The site on this Pseudomonas DUF1842 domain-containing protein poses a mixed chemical problem: aromatic and aliphatic side chains lie among acidic residues, a few basic ones and a glycine-rich loop. A binder has to cover the nonpolar surface without stranding a charge. The structures and outcomes described here come from modelling, and none has been checked by experiment.

Target sequence: MNSTRIDPIRYLNGESSKFGKFTATTIVVRHPSYPPPHSELRIIGNTPYGGGAHGVILVIQRSEINIGKYQIAEKSDVTAIYGYGEPSYFDNNGTLEIEAFNSKDQYVKGRFSFTSEIADTTVNGEFEITGFERNQIEHPTLSSD

Starting antibody Fv: VH: EVQLVESGGGLVQPKGSLKLSCAASGFPFNLIAMNWVRQAPGKGLEWVARIRDKDKNYVTYYADSVKDRFTISRDDSQSMLYLQMNNLKTEDTAMYYCVRDFAAYWGQGTSVTVSS VL: DIQMTQSPASLSASVGETVTITCRASGNIGRRVAWFQQKQGKSPQLLVYNAYFLKDGVPSRFSGSGSGTQYSLKINSLQPEDFGSYYCQHVTPTGWTFGGGTKLEIK

Computed backbone of the complex, before any changes:
């Protein structure tokens, strides 16, 4: 008997100072593996709202993901997008902290805090997620930035 | 469901005035900035005006082409957006769209024709 | 003020072809770029936001790219329903700037 089935930890929760809390019902982590320097970690968490979604997209465009704090900025390799029924709030300023990361175990834990000048709001949240979408070795996922 | 319904368009003479309205529903209107965008016949899109929400003291912004002639306003208690257009010119002839930030939701437009 | 120069102004292509529409900004605009499709007689519809991200429900044959001052919308395997006009948009807290538009006609 296999009685050791454990539900994977998967949550992303946040709060906008202006628009309230969101508890993600859609969570996706992509960790595409390419020859450096084109690798990225992308974390998406949102819930349906207003014909769109309420949530965030967090991106680290680095070949290695280390534990620590990263500066979120519009023109850096660490960016955040906040959406509130419209997916348009980009390039915020703040901090993304990776508290734990293990690619082999497909595990990431962290928190974020940033200000969106366009939406005139502060967004804070935390996540702990197991299970990534796997890279296909022959399918690059580079954005053309 | 987000809905934006414009009204108040029509035929008006040059130097005349017209007030456009947009009825909004399906979202917390009082928290969200609103815009007007216009499109002259056979031409592209032109942003006209933006009004911020209450937390930004309803600050307004205008395209240079309409500054001092047009006034954007809102009534949060009725979820209404307005555009007061004064001293109209033939080049103001266009379809006028009510648009929520950030442009995923557009009304169907109301037509304004400025002609003698 | 930032100006957006969109090219080409018009374009004809056959079903199944790949087309690219480009916007060039007069200064660095970051990734605050969106792309819209407008079919004749209809309101514009958002396709791509923040330069790279498809709005939900938009077919995956559409993609956005670019950085700095130059951004592009690519349509792979063109379909008959893709004809219409396309606009890029720069977004700031104070207002919006649209590109001049591209009329896409299907042969």
């Amino acid at each position: 008997m296999n009685s050791t089935r454990i539900d994977p930890i998967r949550y992303l929760n946040g709060e906008s100072s202006k628009f309230g809390k969101f508890t993600a019902t859609t969570i996706v982590v992509r960790h595409p593996s390419y020859p450096p320097p084109h690798s990225e970690l992308r974390i998406i968490g949102n819930t349906p709202y207003g014909g769109g979604a309420h949530g965030v997209i967090l991106v680290i465009q680095r070949s290695e993901i280390n534990i620590g704090k990263y500066q979120i900025a519009e023109k850096s390799d660490v960016t955040a997008i906040y959406g509130y029924g419209e997916p348009s709030y980009f390039d915020n300023n703040g901090t993304l902290e990776i508290e734990a990361f293990n690619s082999k175990d497909q595990y990431v834990k962290g928190r974020f805090s940033f200000t969106s000048e366009i939406a005139d709001t502060t967004v804070n949240g935390e996540f702990e997620i197991t299970g990534f979408e796997r890279n296909q070795i022959e399918h690059p996922t580079l954005s053309s930035d | 469901e987000v809905q934006l319904v414009e009204s108040g368009g029509g035929l008006v003479q040059p130097k005349g005035s017209l007030k456009l309205s947009c009825a909004a529903s399906g979202f917390p209107f009082n928290l969200i900035a609103m815009n007007w965008v216009r499109q002259a016949p056979g031409k592209g899109l032109e942003w006209v005006a933006r009004i911020r929400d209450k937390d930004k003291n309803y600050v307004t912004y205008y395209a240079d082409s309409v500054k001092d002639r047009f006034t954007i306003s809102r009534d949060d208690s009725q979820s209404m957006l307005y555009l007061q257009m004064n001293n109209l010119k033939t080049e103001d002839t266009a379809m006028y769209y009510c648009v929520r930030d950030f442009a995923a939701y557009w009304g169907q437009g109301t037509s304004v024709t400025v002609s003698s | 003020d930032i100006q957006m120069t969109q090219s080409p102004a018009s374009l004809s292509a056959s079903v199944g072809e790949t087309v690219t529409i480009t916007c060039r900004a007069s200064g660095n605009i970051g990734r605050r770029v969106a792309w819209f499709q407008q079919k004749q007689g209809k309101s514009p519809q958002l396709l791509v936001y923040n330069a790279y991200f498809l709005k939900d429900g938009v077919p995956s044959r559409f993609s956005g790219s670019g950085s700095g001052t130059q951004y592009s919308l690519k349509i792979n395997s063109l379909q008959p329903e893709d004809f219409g006009s396309y606009y890029c948009q720069h977004v700031t807290p104070t207002g919006w700037t649209f590109g001049g538009g591209t009329k896409l006609e299907i042969k």

H: and L: mark the binder's heavy and light chains, each numbered sequentially, and unprefixed residues belong to the target. Each step is compared with the baseline, the best design so far.

Following L:Phe53→Thr in CDR-L2, predicted binding is reduced. The phenyl ring rests against Arg42, Ile57 and Ile81, whereas the variant cannot be placed reliably on the target. Threonine is probably too small and polar to cover that patch.

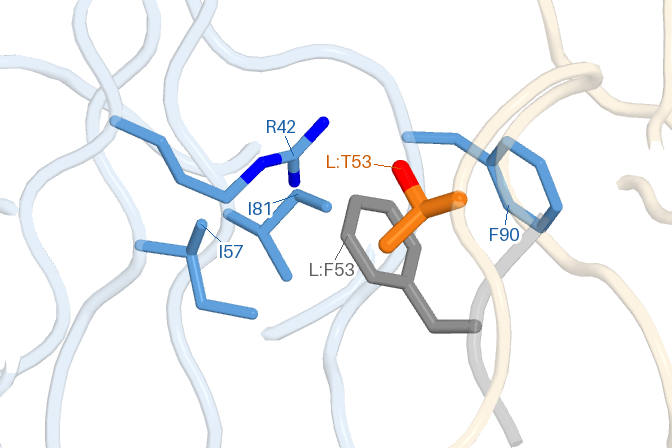
L:Phe53→Thr beside Arg42, Ile57 and Ile81, with the old side chain gray, the new one orange and target residues blue. Each close-up shows one of several predicted models, with close polar atoms joined by dashes; a bond that most other predictions lack is treated as absent in the text.

The variant combining H:Pro28→Trp, L:Asn28→Tyr, L:Arg31→Tyr and L:Tyr49→Val is predicted to bind worse. In the baseline, H:Pro28 (CDR-H1) meets Tyr84, L:Asn28 and L:Arg31 (CDR-L1) graze Lys75 and lean on Phe90 respectively, and framework L:Tyr49 covers Pro87. The new arrangement is uncertain, and no single substitution can be blamed.

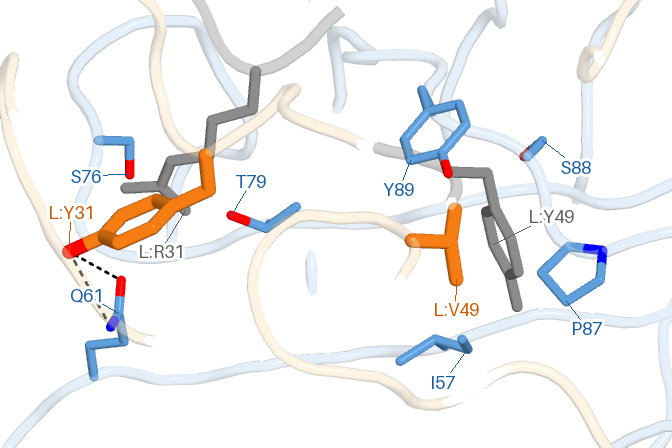
L:Arg31→Tyr and L:Tyr49→Val with Pro87, Ser88 and Tyr89.

When introduced into CDR-H1, H:Ile32→Phe improves predicted binding. Isoleucine only brushes Phe19 and Tyr84, while phenylalanine settles against the target's Tyr49 and Tyr84, suggesting that a longer, flatter side chain fills this aromatic corner better. L:Asn50 also gains a hydrogen bond to the Phe90 backbone. The substitution is carried forward.

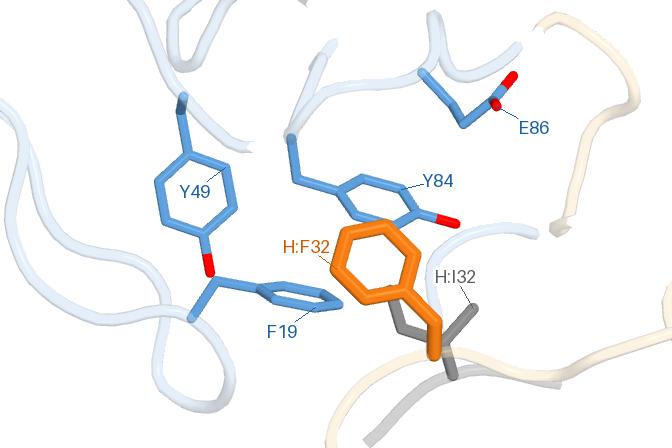
H:Ile32→Phe among Phe19, Tyr49 and Tyr84.

After H:Phe32→Arg and H:Lys56→Arg, computed binding is essentially unaltered. H:Arg32 gives up Tyr49 but lies along Tyr84 and hydrogen-bonds to its backbone, perhaps an even trade. In CDR-H2, H:Arg56 preserves the lysine's salt bridge to Asp120. The baseline stands.

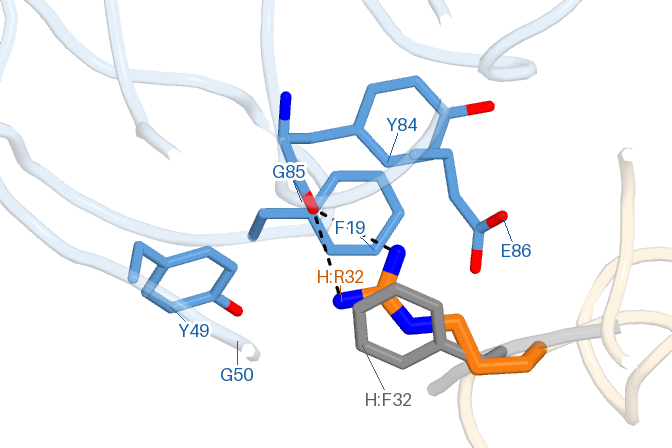
H:Phe32→Arg near Tyr49, Tyr84 and Glu86.

With H:Asp55→Phe, L:Ile29→Arg, L:Tyr49→Gly and L:Val91→Glu, modelled binding is judged far worse. H:Asp55 (CDR-H2) and L:Ile29 (CDR-L1) have only marginal contacts, but L:Tyr49 covers Pro87 and Tyr89, and L:Val91 (CDR-L3) also meets Tyr89. No dependable complex emerges. Stripping away a ring and putting a charge beside Tyr89 are both plausible causes.

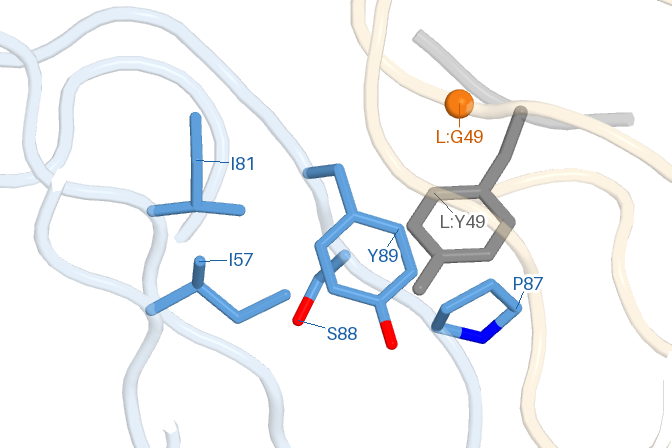
L:Tyr49→Gly near Ile81, Pro87 and Tyr89.

Introducing L:Ala34→Gly and L:Tyr49→Asp severely impairs predicted binding, again leaving the placement unresolved. L:Ala34 in CDR-L1 merely skims Tyr89, so suspicion falls on the lost tyrosine cover over Pro87 and Tyr89, although glycine could also loosen the loop.

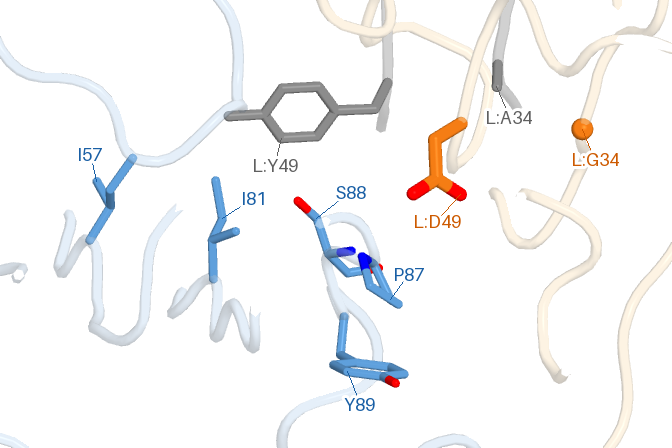
L:Tyr49→Asp and L:Ala34→Gly near Pro87 and Tyr89.

Following H:Asp55→Glu, L:Tyr49→Arg, L:Tyr52→Leu and L:Phe53→Ala, predicted binding is sharply reduced. The acid swap is conservative, but the others remove the rings that cover Pro87 and Tyr89 (L:Tyr49), Phe90 (L:Tyr52 in CDR-L2), and Ile57, Ile81, Phe90 and Leu142 (L:Phe53). The variant has no trustworthy geometry, plausibly because so much nonpolar contact goes at once.

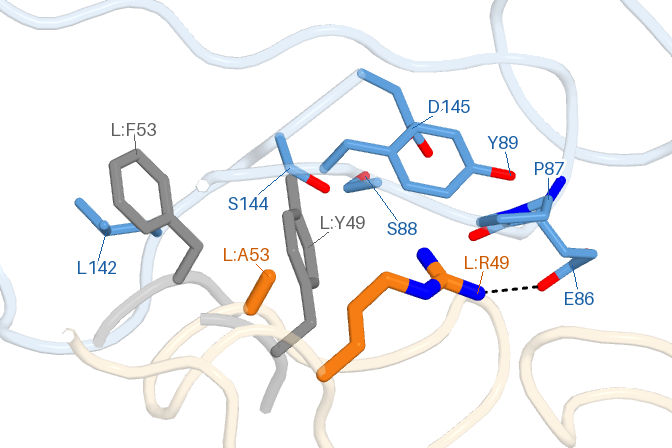
L:Tyr49→Arg and L:Phe53→Ala with Pro87, Tyr89 and Leu142.

The H:Asp101→Glu variant, altered in CDR-H3, is predicted to bind better. Aspartate scarcely reaches Tyr84 or Glu86; the extra methylene lets glutamate lie against Tyr84 and hydrogen-bond to it. That may outweigh the loss of the H:Arg52 salt bridge to Asp120 and of L:Pro93 contacts with Glu117 and Ile118. This becomes the baseline.

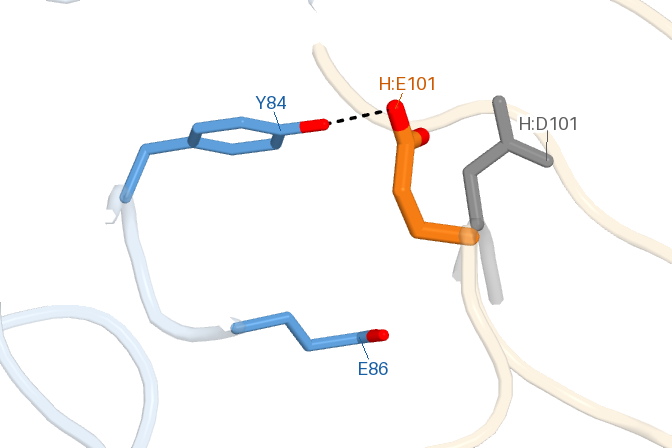
H:Asp101→Glu beside Tyr84 and Glu86.

Placed in CDR-H3, H:Tyr105→Ser has no appreciable effect on predicted binding. Tyrosine touches Gly51 and hydrogen-bonds to its backbone, whereas the serine variant makes a main-chain hydrogen bond to Glu86. The ring appears dispensable, but the substitution is not retained.

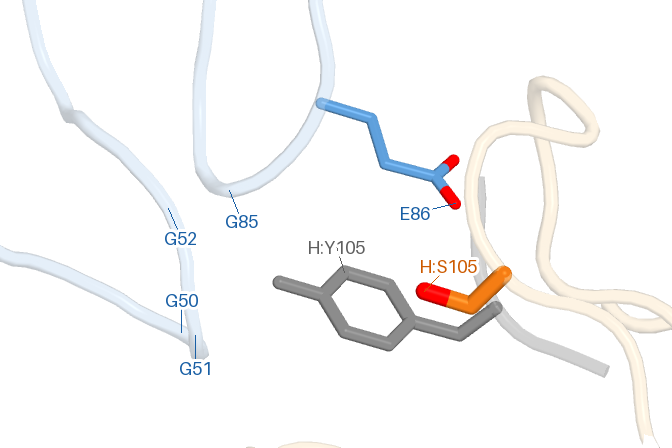
H:Tyr105→Ser near Gly51 and Glu86.

After H:Pro28→Leu, H:Asp53→Trp, L:Val33→Ile and L:Tyr49→Arg, computed binding is greatly reduced. H:Leu28 loses proline's contact with the target's Tyr49, and H:Trp53 (CDR-H2) trades a Lys18 salt bridge for packing against Lys18, Ala119 and Asp120. L:Ile33 (CDR-L1) stays marginal, while L:Arg49 keeps Pro87 and Tyr89 but loses Ile81. Several of these losses could contribute.

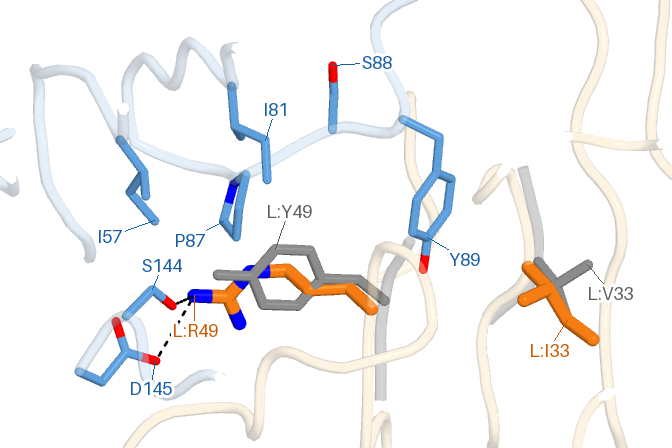
L:Tyr49→Arg and L:Val33→Ile near Ile81, Pro87 and Tyr89.

With L:Val33→Ile alone, modelled binding is judged equivalent, and the baseline is kept. Either side chain only grazes Tyr89, so this substitution is unlikely to explain the preceding drop.

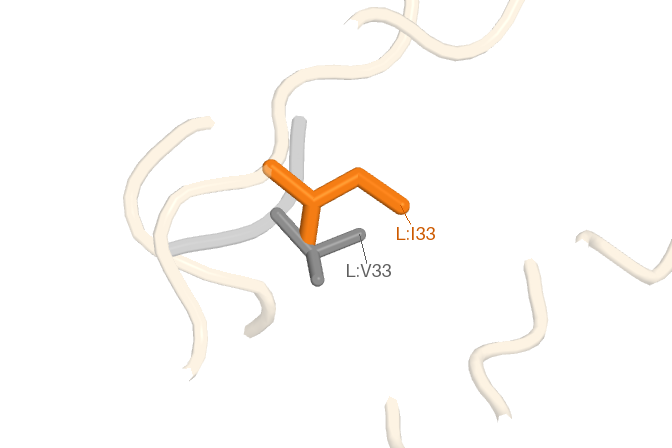
L:Val33→Ile, with no target residue close enough to be drawn.

Introduced by itself, L:Tyr49→Asp severely impairs predicted binding. Aspartate hydrogen-bonds to Ser88 and touches Phe90, but abandons Ile81, Pro87 and Tyr89. H:Ala103 and H:Ala104 also lose their backbone hydrogen bonds to Glu86. A short, charged group seems a poor replacement for a ring that covers nonpolar surface and may help hold this loop against CDR-H3.

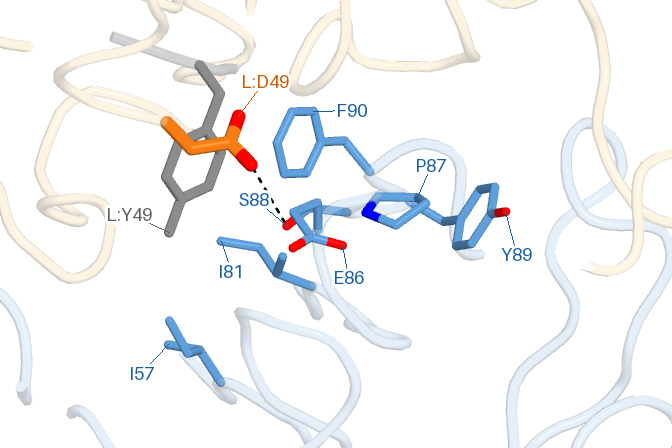
L:Tyr49→Asp with Ile81, Pro87, Ser88, Tyr89 and Phe90.

Following H:Phe27→Thr, H:Pro28→Ile, H:Leu31→Glu and L:Phe53→Tyr, predicted binding is reduced. In CDR-H1, H:Thr27 largely withdraws from Gly50, H:Ile28 keeps the Tyr49 contact, and H:Glu31 leaves Phe19 to hydrogen-bond with Tyr49 and Tyr84. H:Glu101 loses Tyr84, suggesting that the acids compete for it. L:Tyr53 still covers Ile81 and Phe90, so the CDR-H1 changes are the likelier cause, though none is isolated.

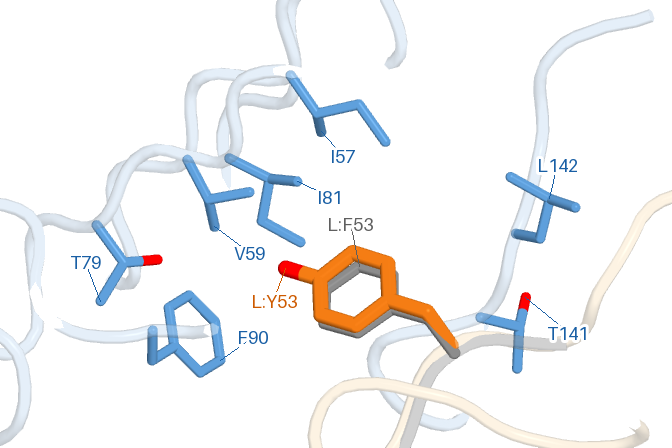
L:Phe53→Tyr near Ile57, Ile81 and Phe90.

The variant carrying H:Ala33→Leu, H:Asp55→Ser, H:Lys56→Arg and H:Phe102→Leu is predicted to bind better. In CDR-H3, H:Leu102 exchanges Tyr84 and Ser88 contacts for Glu86 and Pro87, keeping Tyr89, Ile118 and the backbone bond to Glu86. H:Leu33 (CDR-H1) makes no lasting contact, H:Ser55 remains at the fringe of Lys18, and H:Arg56 still pairs with Asp120. Meanwhile H:Phe32 gains Phe19 and Glu86, and H:Arg52 recovers its Asp120 salt bridge. The benefit may be a closer overall fit, and the whole set is carried forward.

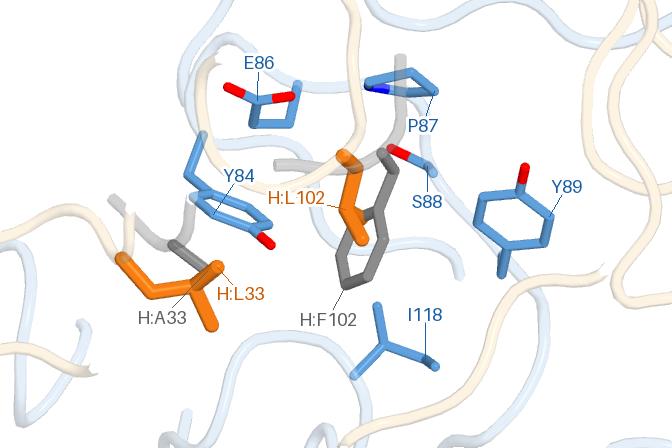
H:Phe102→Leu and H:Ala33→Leu with Glu86, Pro87, Tyr89 and Ile118.

Together, H:Phe32→Tyr and L:Arg32→Phe have little effect on predicted binding. H:Tyr32 loses Tyr49 but hydrogen-bonds to the Tyr84 backbone. In CDR-L1, L:Phe32 gives up salt bridges to Asp91 and Glu117 and lies against Glu74, Tyr89 and Phe90. The binder shifts, gains and losses apparently cancel, and the baseline stands.

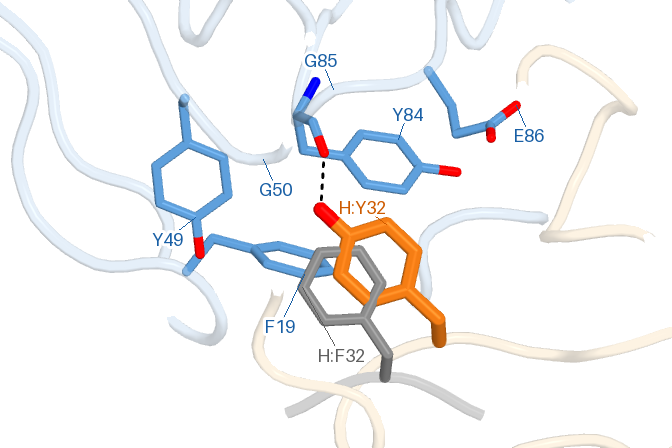
H:Phe32→Tyr among Phe19, Tyr49, Tyr84 and Glu86.

Following H:Asp53→Thr and H:Glu101→Gly, predicted binding is enhanced. Threonine replaces the Lys18 salt bridge with a hydrogen bond, and glycine relinquishes Tyr84 and hardly meets Glu86. The binder repositions: CDR-H1 loses Tyr49 and Gly50, but H:Leu31 reaches Lys18, H:Leu33 reaches Ile118, and H:Arg52 bonds to the Glu117 backbone. Removing an acid beside Glu86 may relieve repulsion, though the two substitutions cannot be separated. Both are kept.

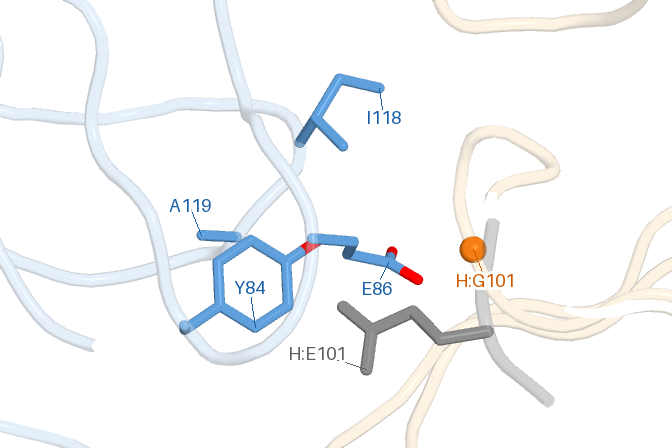
H:Glu101→Gly near Tyr84, Glu86 and Ile118.

This is the best design overall, with a confidently modelled interface and far better predicted binding than the start. It carries H:Ile32→Phe, H:Ala33→Leu, H:Asp53→Thr, H:Asp55→Ser, H:Lys56→Arg, H:Asp101→Gly and H:Phe102→Leu.

Final sequence: VH: EVQLVESGGGLVQPKGSLKLSCAASGFPFNLFLMNWVRQAPGKGLEWVARIRTKSRNYVTYYADSVKDRFTISRDDSQSMLYLQMNNLKTEDTAMYYCVRGLAAYWGQGTSVTVSS VL: DIQMTQSPASLSASVGETVTITCRASGNIGRRVAWFQQKQGKSPQLLVYNAYFLKDGVPSRFSGSGSGTQYSLKINSLQPEDFGSYYCQHVTPTGWTFGGGTKLEIK

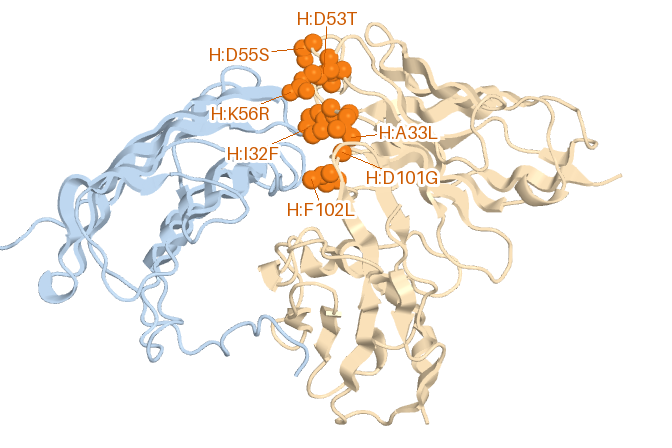
The final complex, with the target pale blue, the binder pale orange and side chains that differ from the start as orange spheres.

The predictions favor aromatic cover for the target's nonpolar patches: L:Tyr49 over Ile81, Pro87 and Tyr89, and L:Phe53 over Arg42, Ile57 and Ile81. They also favor a large side chain at H:32 against Tyr84, where phenylalanine beats isoleucine, and tyrosine or arginine holds level in combination with other changes. Leucines at H:31, H:33 and H:102 meet Phe19, Ile118 and Tyr89, although their individual worth is untested.

The target's acids are met by arginines: H:Arg100 at Glu86, H:Arg52 and H:Arg56 at Glu117 and Asp120, and L:Arg32, apparently replaceable, at Glu74 and Asp91. The best design has small neutral residues in place of acids at H:53, H:55 and H:101, and keeps a backbone hydrogen bond from CDR-H3 to Glu86. H:105 and L:33 tolerate the changes tried. What the predictions disfavor most consistently is replacing the ring at L:49 or L:53 with a small or charged side chain.